The starting design was a nanobody set against acyl carrier protein from Pseudomonadota.

Target sequence: MSLTYENLRDFLVEELALDGEEITADTLLFSSGLVDSFALVTLMTYIENEGGVTIAPTDVKLENFDSISRILAYLESAA

Starting nanobody: QVQLVESGGGMVQPGGSLRLSCAASGFTSRFYLMSWVRRAPGKGPEWVSTILWFVDFTSYAESVEGRFTISRDNAKNTLYLQMNSLKPEDTALYYCAKGVYHRGTLSFDYWGQGTQVTVSS

Predicted starting complex, target first:
């Protein structure tokens, strides 16, 4: 199943202990301090497994992963 | 089979330096974190340092910051800990460990056997 806003939102709530009522597609995750940088390990693993993509380490940066909308845009461009 | 093998421990005088290595194998995941954890005589485990395996992000315990440097060589799949300005209180069995991060907690699912570091005059 491809990744959706709902899948990513549910993952952030469930696995990273975020408040689902405070998350929108444009909520900044890492630069805001909302998500600990250690969580990149869990997030990248989830995205590769569920999104069916291989993420180059050089692509792991805020413009690609600092919000749900950026993650979805990255996945669309990597397809 | 995940395997972690530490080396580089030994005896050194205060103010000296040592470089620890951890040879890692058997990992199937591309994104993981690796840590050094030490256990001093009569004490429980103490986190020392963590590095993310896919980006330049490192973190250190306050007691070692400025003296220790964690690094990696991805081609050799090897983790390093450069320890400078060693003190007697750094005496411990040093483990490398593969960690997971879940709900704000860093925990370790694979451990090496440890390498002994002894700092004494």
């Amino acid at each position: 199943m491809s990744l959706t806003y709902e899948n990513l939102r549910d993952f952030l709530v469930e696995e990273l202990a975020l408040d689902g009522e405070e998350i929108t597609a444009d909520t900044l995750l890492f630069s805001s301090g909302l998500v600990d940088s250690f969580a990149l390990v869990t997030l990248m693993t989830y995205i590769e497994n569920e999104g069916g993509v291989t993420i180059a380490p050089t692509d792991v940066k805020l413009e690609n992963f600092d919000s749900i909308s950026r993650i979805l845009a990255y996945l669309e461009s990597a397809a | 089979q995940v395997q972690l093998v530490e080396s580089g421990g030994g005896m050194v005088q205060p103010g000296g330096s040592l470089r620890l290595s951890c040879a890692a194998s058997g990992f199937t995941s591309r994104f993981y974190l690796m840590s050094w954890v030490r256990r001093a005589p009569g004490k429980g485990p103490e986190w020392v340092s963590t590095i993310l395996w896919f980006v330049d992000f490192t973190s250190y315990a306050e007691s070692v910051e400025g003296r220790f440097t964690i690094s990696r060589d991805n081609a050799k799949n090897t983790l390093y800990l450069q320890m400078n300005s060693l003190k007697p209180e750094d005496t411990a069995l040093y483990y490398c460990a593969k960690g997971v991060y879940h709900r704000g907690t860093l925990s370790f699912d694979y451990w090496g056997q440890g390498t002994q570091v002894t700092v004494s005059s």

With residues numbered sequentially along each chain, the binder's CDR2 loop lay across a hydrophobic patch formed by the target's Phe38, Leu40, Val41, Met44 and Val60. CDR1 shared this patch and reached the target's Glu48, while CDR3 met its acidic Glu14, Glu15 and Asp36. All structures and outcomes here were computed rather than measured, so real binding may differ. Each round made a substitution in the incumbent, the best design so far.

## Round 1: His102Arg

Following His102Arg, the binder was predicted to bind more strongly. The CDR3 histidine had hydrogen-bonded to the target's Glu15, and arginine formed a salt bridge instead. Its dependable positive charge probably suited this acidic spot, and the variant became the incumbent.

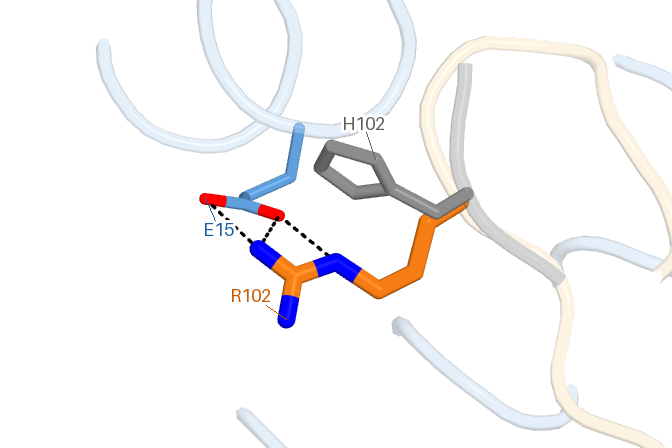
His102Arg beside target Glu15, with the old side chain gray, the new one orange and the target blue. Each close-up shows one of several predicted models, with close polar atoms joined by dashes; the text counts only contacts that most of the models share.

## Round 2: Leu52Val

The bottom line on Leu52Val was poorer predicted binding. Leucine in CDR2 had rested against the target's Phe38, whereas valine only grazed Ser37, Phe38 and Val41. Though still hydrophobic, it seemed too short, and leucine stayed.

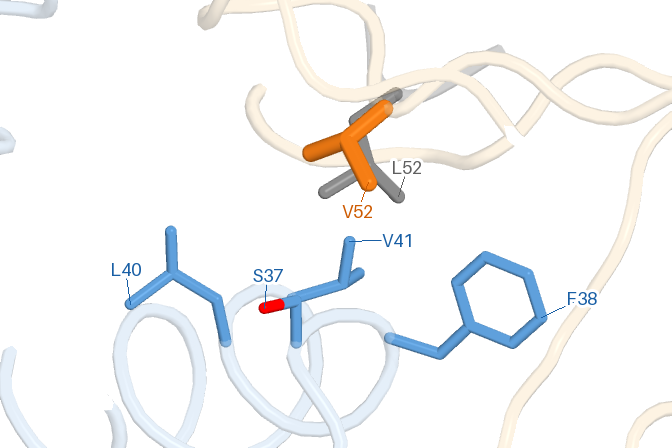
Leu52Val with target Ser37, Phe38, Leu40 and Val41.

## Round 3: Phe57Asp

With Phe57Asp, the binder's modelled hold loosened. The CDR2 ring had lain against the target's Ser37 and Phe38. Aspartate offered a hydrogen bond to Ser37, apparently a poor trade for that broad surface, and was dropped.

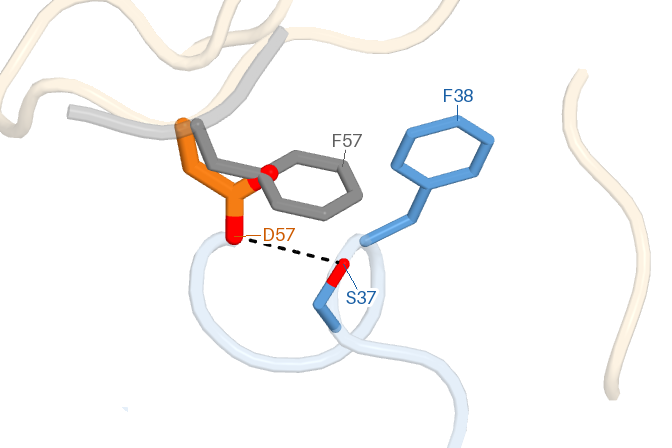
Phe57Asp with target Ser37 and Phe38.

## Round 4: Arg30Gln

After Arg30Gln, the binder was expected to bind more weakly. Glutamine kept this CDR1 position's hydrogen bond to the target's Ile55 backbone and added contact with Pro57, but the salt bridge to Glu48 became a hydrogen bond. Losing the charge was the likely cost, and arginine remained.

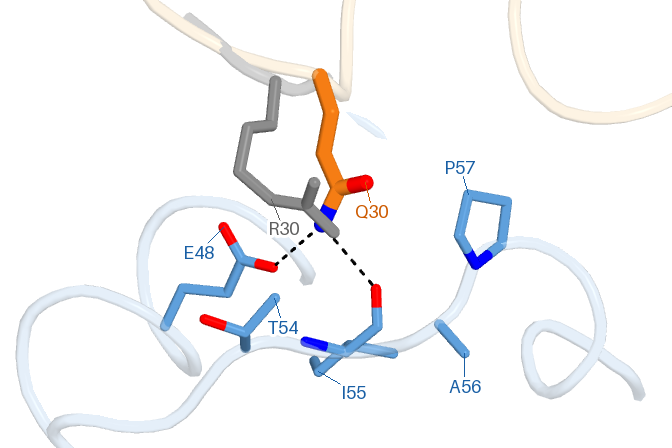
Arg30Gln with target Glu48, Ile55 and Pro57.

## Round 5: Arg103His

For Arg103His, the result was poorer computed binding. Histidine preserved CDR3's backbone hydrogen bond with the target's Glu15 but lost arginine's bond to the Glu14 backbone. The binder's Phe54 also slipped off the target's Leu40, Val41 and Val60. Either loss could have mattered, and the incumbent stood.

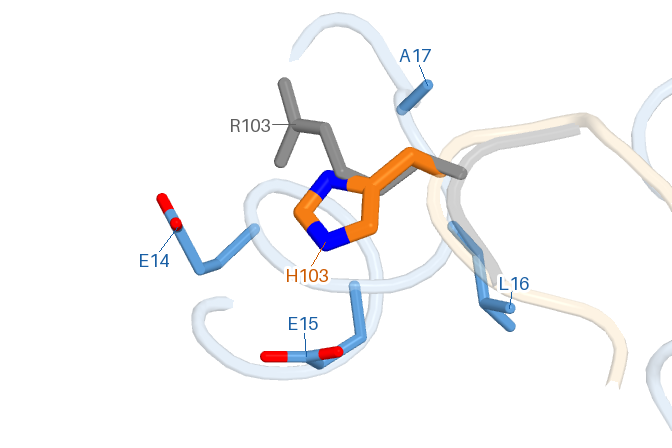
Arg103His with target Glu14, Glu15, Leu16 and Ala17.

## Round 6: Tyr101Phe

With Tyr101Phe, the predicted grip slackened, so tyrosine stayed. Without its hydroxyl, this CDR3 residue still touched the target's Asp36, Phe38 and Ala39, and its backbone still bonded to Thr42. The contacts did not explain the decline.

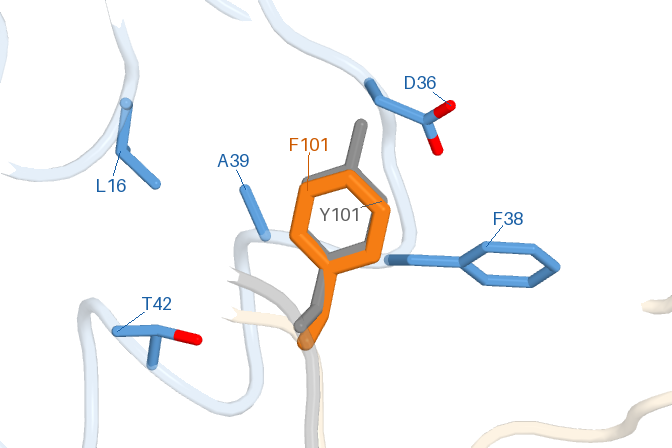
Tyr101Phe with target Asp36, Phe38, Ala39 and Thr42.

## Round 7: Phe57Arg

Following Phe57Arg, modelled binding was weaker. Where the ring had covered the target's Ser37 and Phe38, arginine merely brushed Ser37. A flexible, charged chain seemed ill suited to the edge of the hydrophobic patch, and it was discarded.

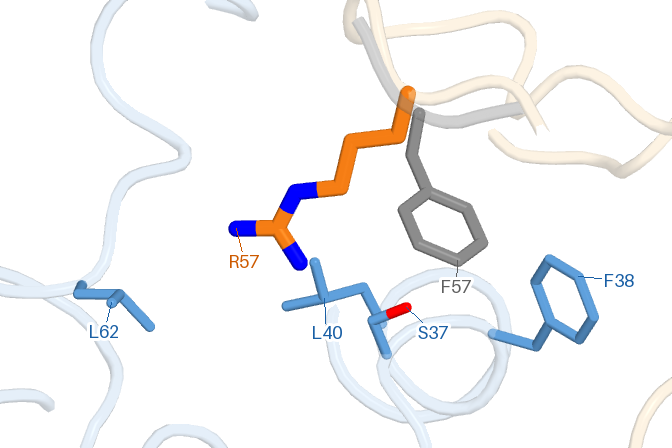
Phe57Arg with target Ser37, Phe38, Leu40 and Leu62.

## Round 8: Thr50Val

The verdict on Thr50Val was poorer predicted binding, leaving threonine in CDR2. Valine has a similar shape, with a methyl replacing the hydroxyl. Both residues leaned on the target's Phe38, so the contacts offered no clear reason.

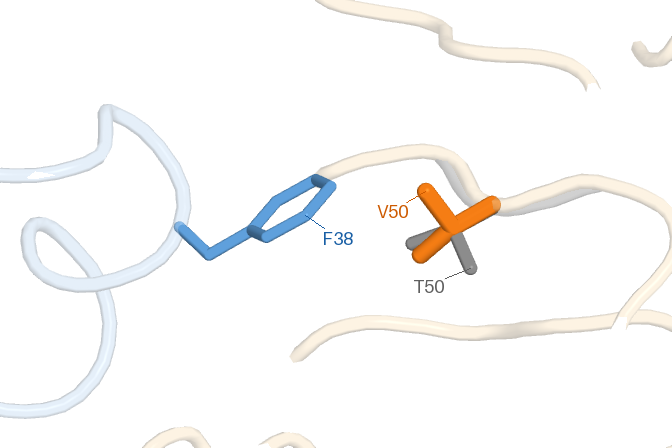
Thr50Val beside target Phe38.

## Round 9: Phe54Val

With Phe54Val, the computed hold loosened. The CDR2 ring had spanned the target's Leu40, Val41 and Val60, while valine met only Pro57. The binder's Phe31 and Leu52 picked up contact with target Val41, but apparently could not make up for the missing bulk. Phenylalanine was retained.

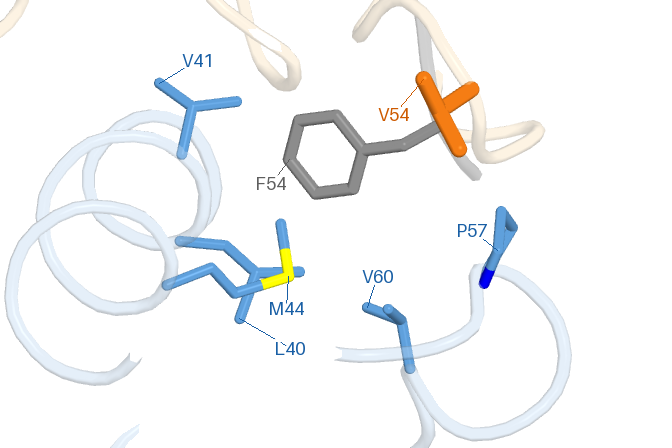
Phe54Val with target Leu40, Val41, Pro57 and Val60.

## Round 10: Arg103Asp

After Arg103Asp, the binder was predicted to bind more weakly, and arginine stayed. Like histidine, aspartate kept the backbone link to the target's Glu15 and lost the bond to the Glu14 backbone. That shared loss suggested arginine's reach mattered, with charge repulsion a possible extra penalty here.

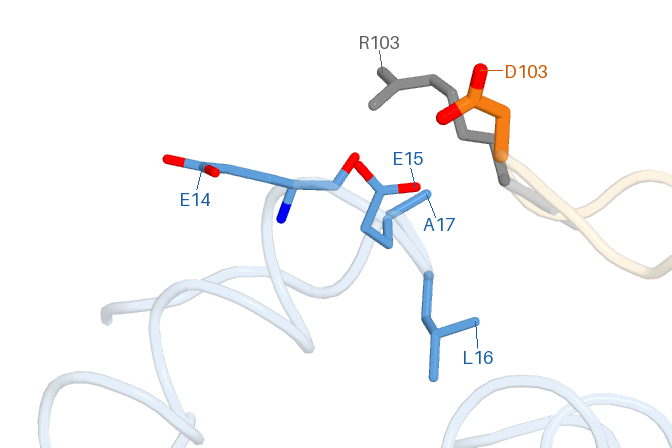
Arg103Asp with target Glu14, Glu15, Leu16 and Ala17.

## Round 11: Arg30Ser

The upshot of Arg30Ser was poorer modelled binding. Serine just skimmed the target's Pro57, giving up both the Glu48 salt bridge and the Ile55 backbone bond. As with glutamine, the result pointed to a need for a long, positive side chain. The incumbent was unchanged.

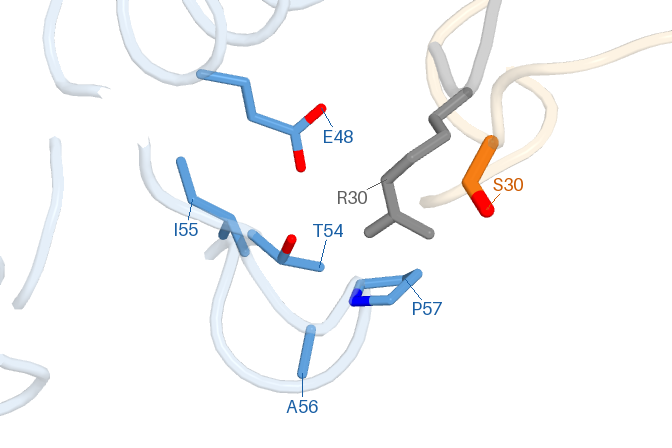
Arg30Ser with target Glu48, Ile55 and Pro57.

## Round 12: Phe57Leu

With Phe57Leu, the expected hold weakened, and phenylalanine remained. Leucine left the target's Ser37 and Phe38 for a glancing touch on Leu40, although the binder's Leu52 gained contacts nearby. Hydrophobicity alone seemed insufficient, suggesting that the ring's size or flat shape counted.

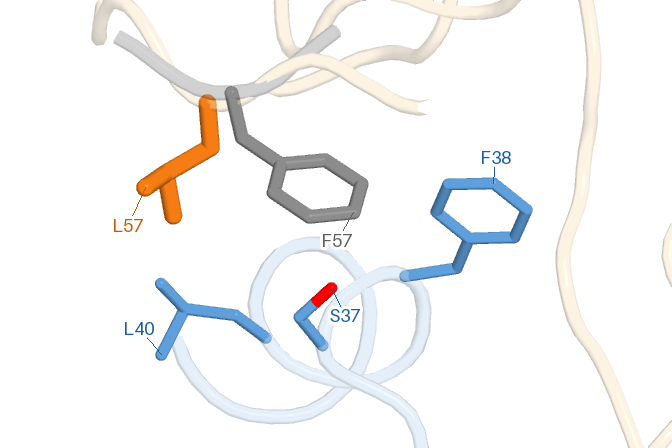
Phe57Leu with target Ser37, Phe38 and Leu40.

## Round 13: Gly104Arg

Following Gly104Arg, predicted binding was stronger. Glycine had made no lasting contact, but arginine settled against the target's Ala17 and hydrogen-bonded to its Leu34 backbone. Next door in CDR3, Arg102 added contact with target Glu15, and Arg103 reached target Ala17 and the Val13 backbone. This wider footprint plausibly explained the gain, and the substitution was carried forward.

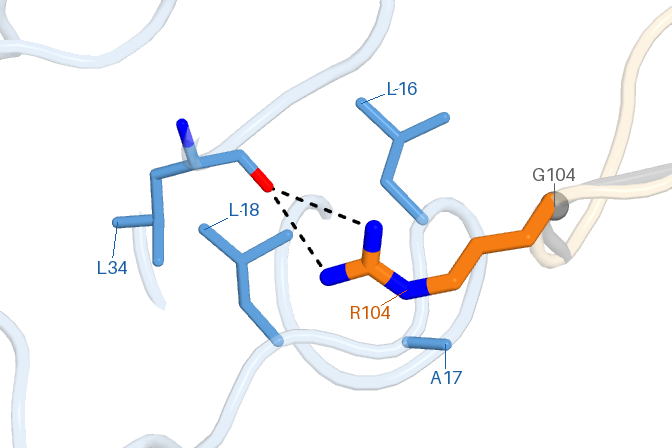
Gly104Arg with target Leu16, Ala17, Leu18 and Leu34.

## Round 14: Leu52Val

The bottom line on Leu52Val in the new incumbent was poorer computed binding. Leucine's contacts with the target's Phe38 and Leu40 gave way to faint ones with Ser37, Phe38 and Val41. Valine again appeared to lack the reach and was set aside.

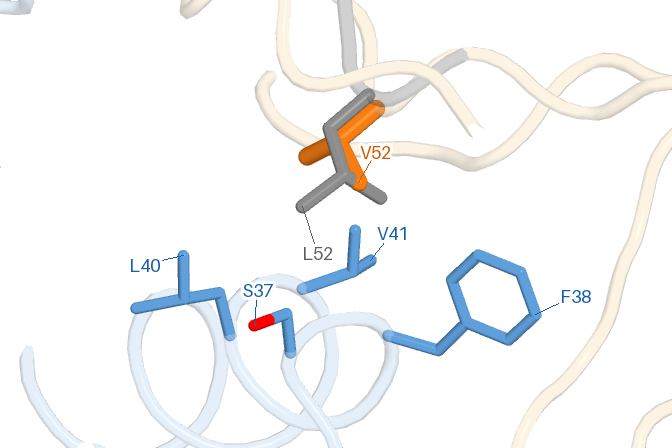
Leu52Val with target Ser37, Phe38, Leu40 and Val41.

## Round 15: Phe57Asp

With Phe57Asp in this background, the modelled grip loosened. The ring had rested on the target's Ser37, and aspartate hydrogen-bonded to it instead. That bond may not have repaid the cost of drawing a charged group away from water. The incumbent held.

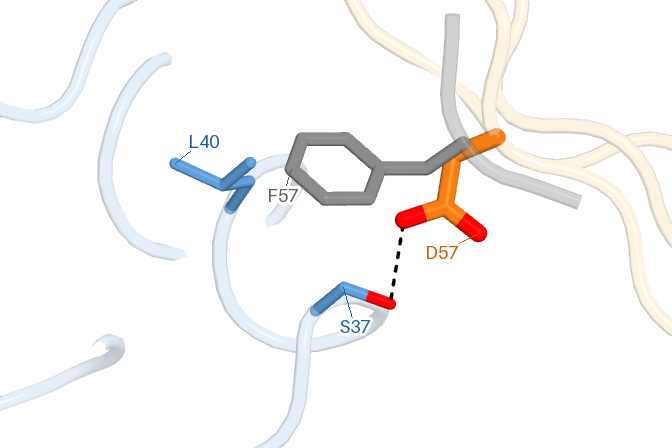
Phe57Asp with target Ser37 and Leu40.

## Round 16: Asp56Gly

After Asp56Gly, the binder was expected to bind more strongly, and it became the incumbent. Neither residue at this CDR2 position made steady target contact, so the effect looked indirect. The binder's Phe31 gained target Val41 and Thr45, its Phe54 traded target Leu40 and Val41 for Ile55, and its Phe57 left target Ser37. Glycine may have let the loop resettle, or shedding a negative charge may have helped against an acidic target.

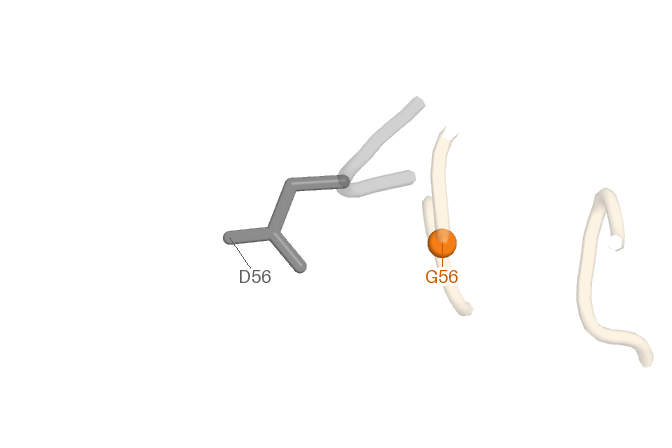
Asp56Gly, with no target residue near enough to be drawn.

## Round 17: Phe57Asp

For Phe57Asp, now beside Gly56, the result was far poorer predicted binding. The ring had been lying against the target's Leu40, and aspartate found no stable partner. The binder's Phe31 also lost target Thr45, and its Phe54 lost target Ile55 and Ala56. The more flexible loop may have relied on the ring as an anchor, and the substitution was rejected.

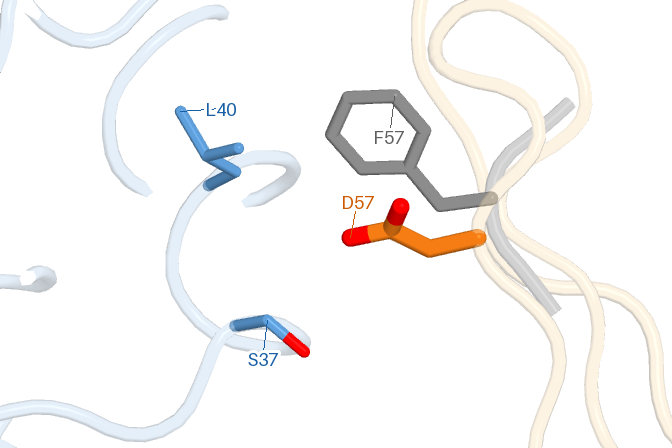
Phe57Asp with target Ser37 and Leu40.

## What this target wants

The best design was Asp56Gly/His102Arg/Gly104Arg. It was predicted to bind far better than the start, with moderate confidence in the modelled interface.

Final nanobody: QVQLVESGGGMVQPGGSLRLSCAASGFTSRFYLMSWVRRAPGKGPEWVSTILWFVGFTSYAESVEGRFTISRDNAKNTLYLQMNSLKPEDTALYYCAKGVYRRRTLSFDYWGQGTQVTVSS

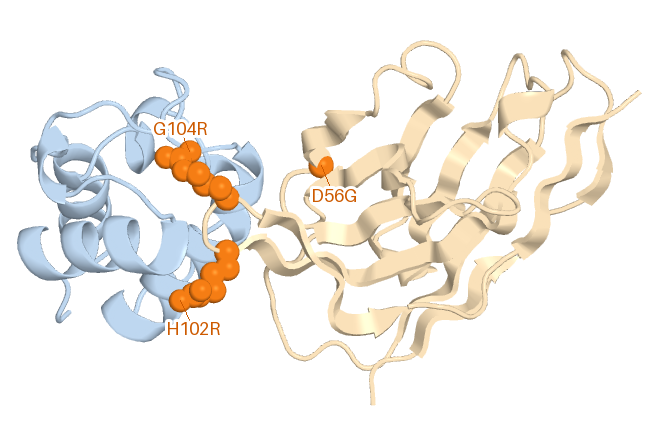
The final complex, with the target pale blue, the binder pale orange and the side chains that differ from the start as orange spheres.

The predictions favored large hydrophobic side chains over the target's patch from Phe38 to Val60. The binder's Leu52, Phe54 and Phe57 each beat every replacement tried, and Phe31 made broad contact but went untested. Its Thr50 and Tyr101 were preferred to their hydroxyl-free counterparts, for unclear reasons.

Around that core, the predictions favored arginine. At binder positions 30 and 102 it paired with the target's Glu48 and with Glu14 and Glu15, respectively, while at 103 and 104 it reached the target's backbone. Glycine did better than aspartate at binder position 56. The changes to avoid, by these predictions, were shrinking the hydrophobic side chains, replacing the arginines at 30 or 103, and putting either charge at 57.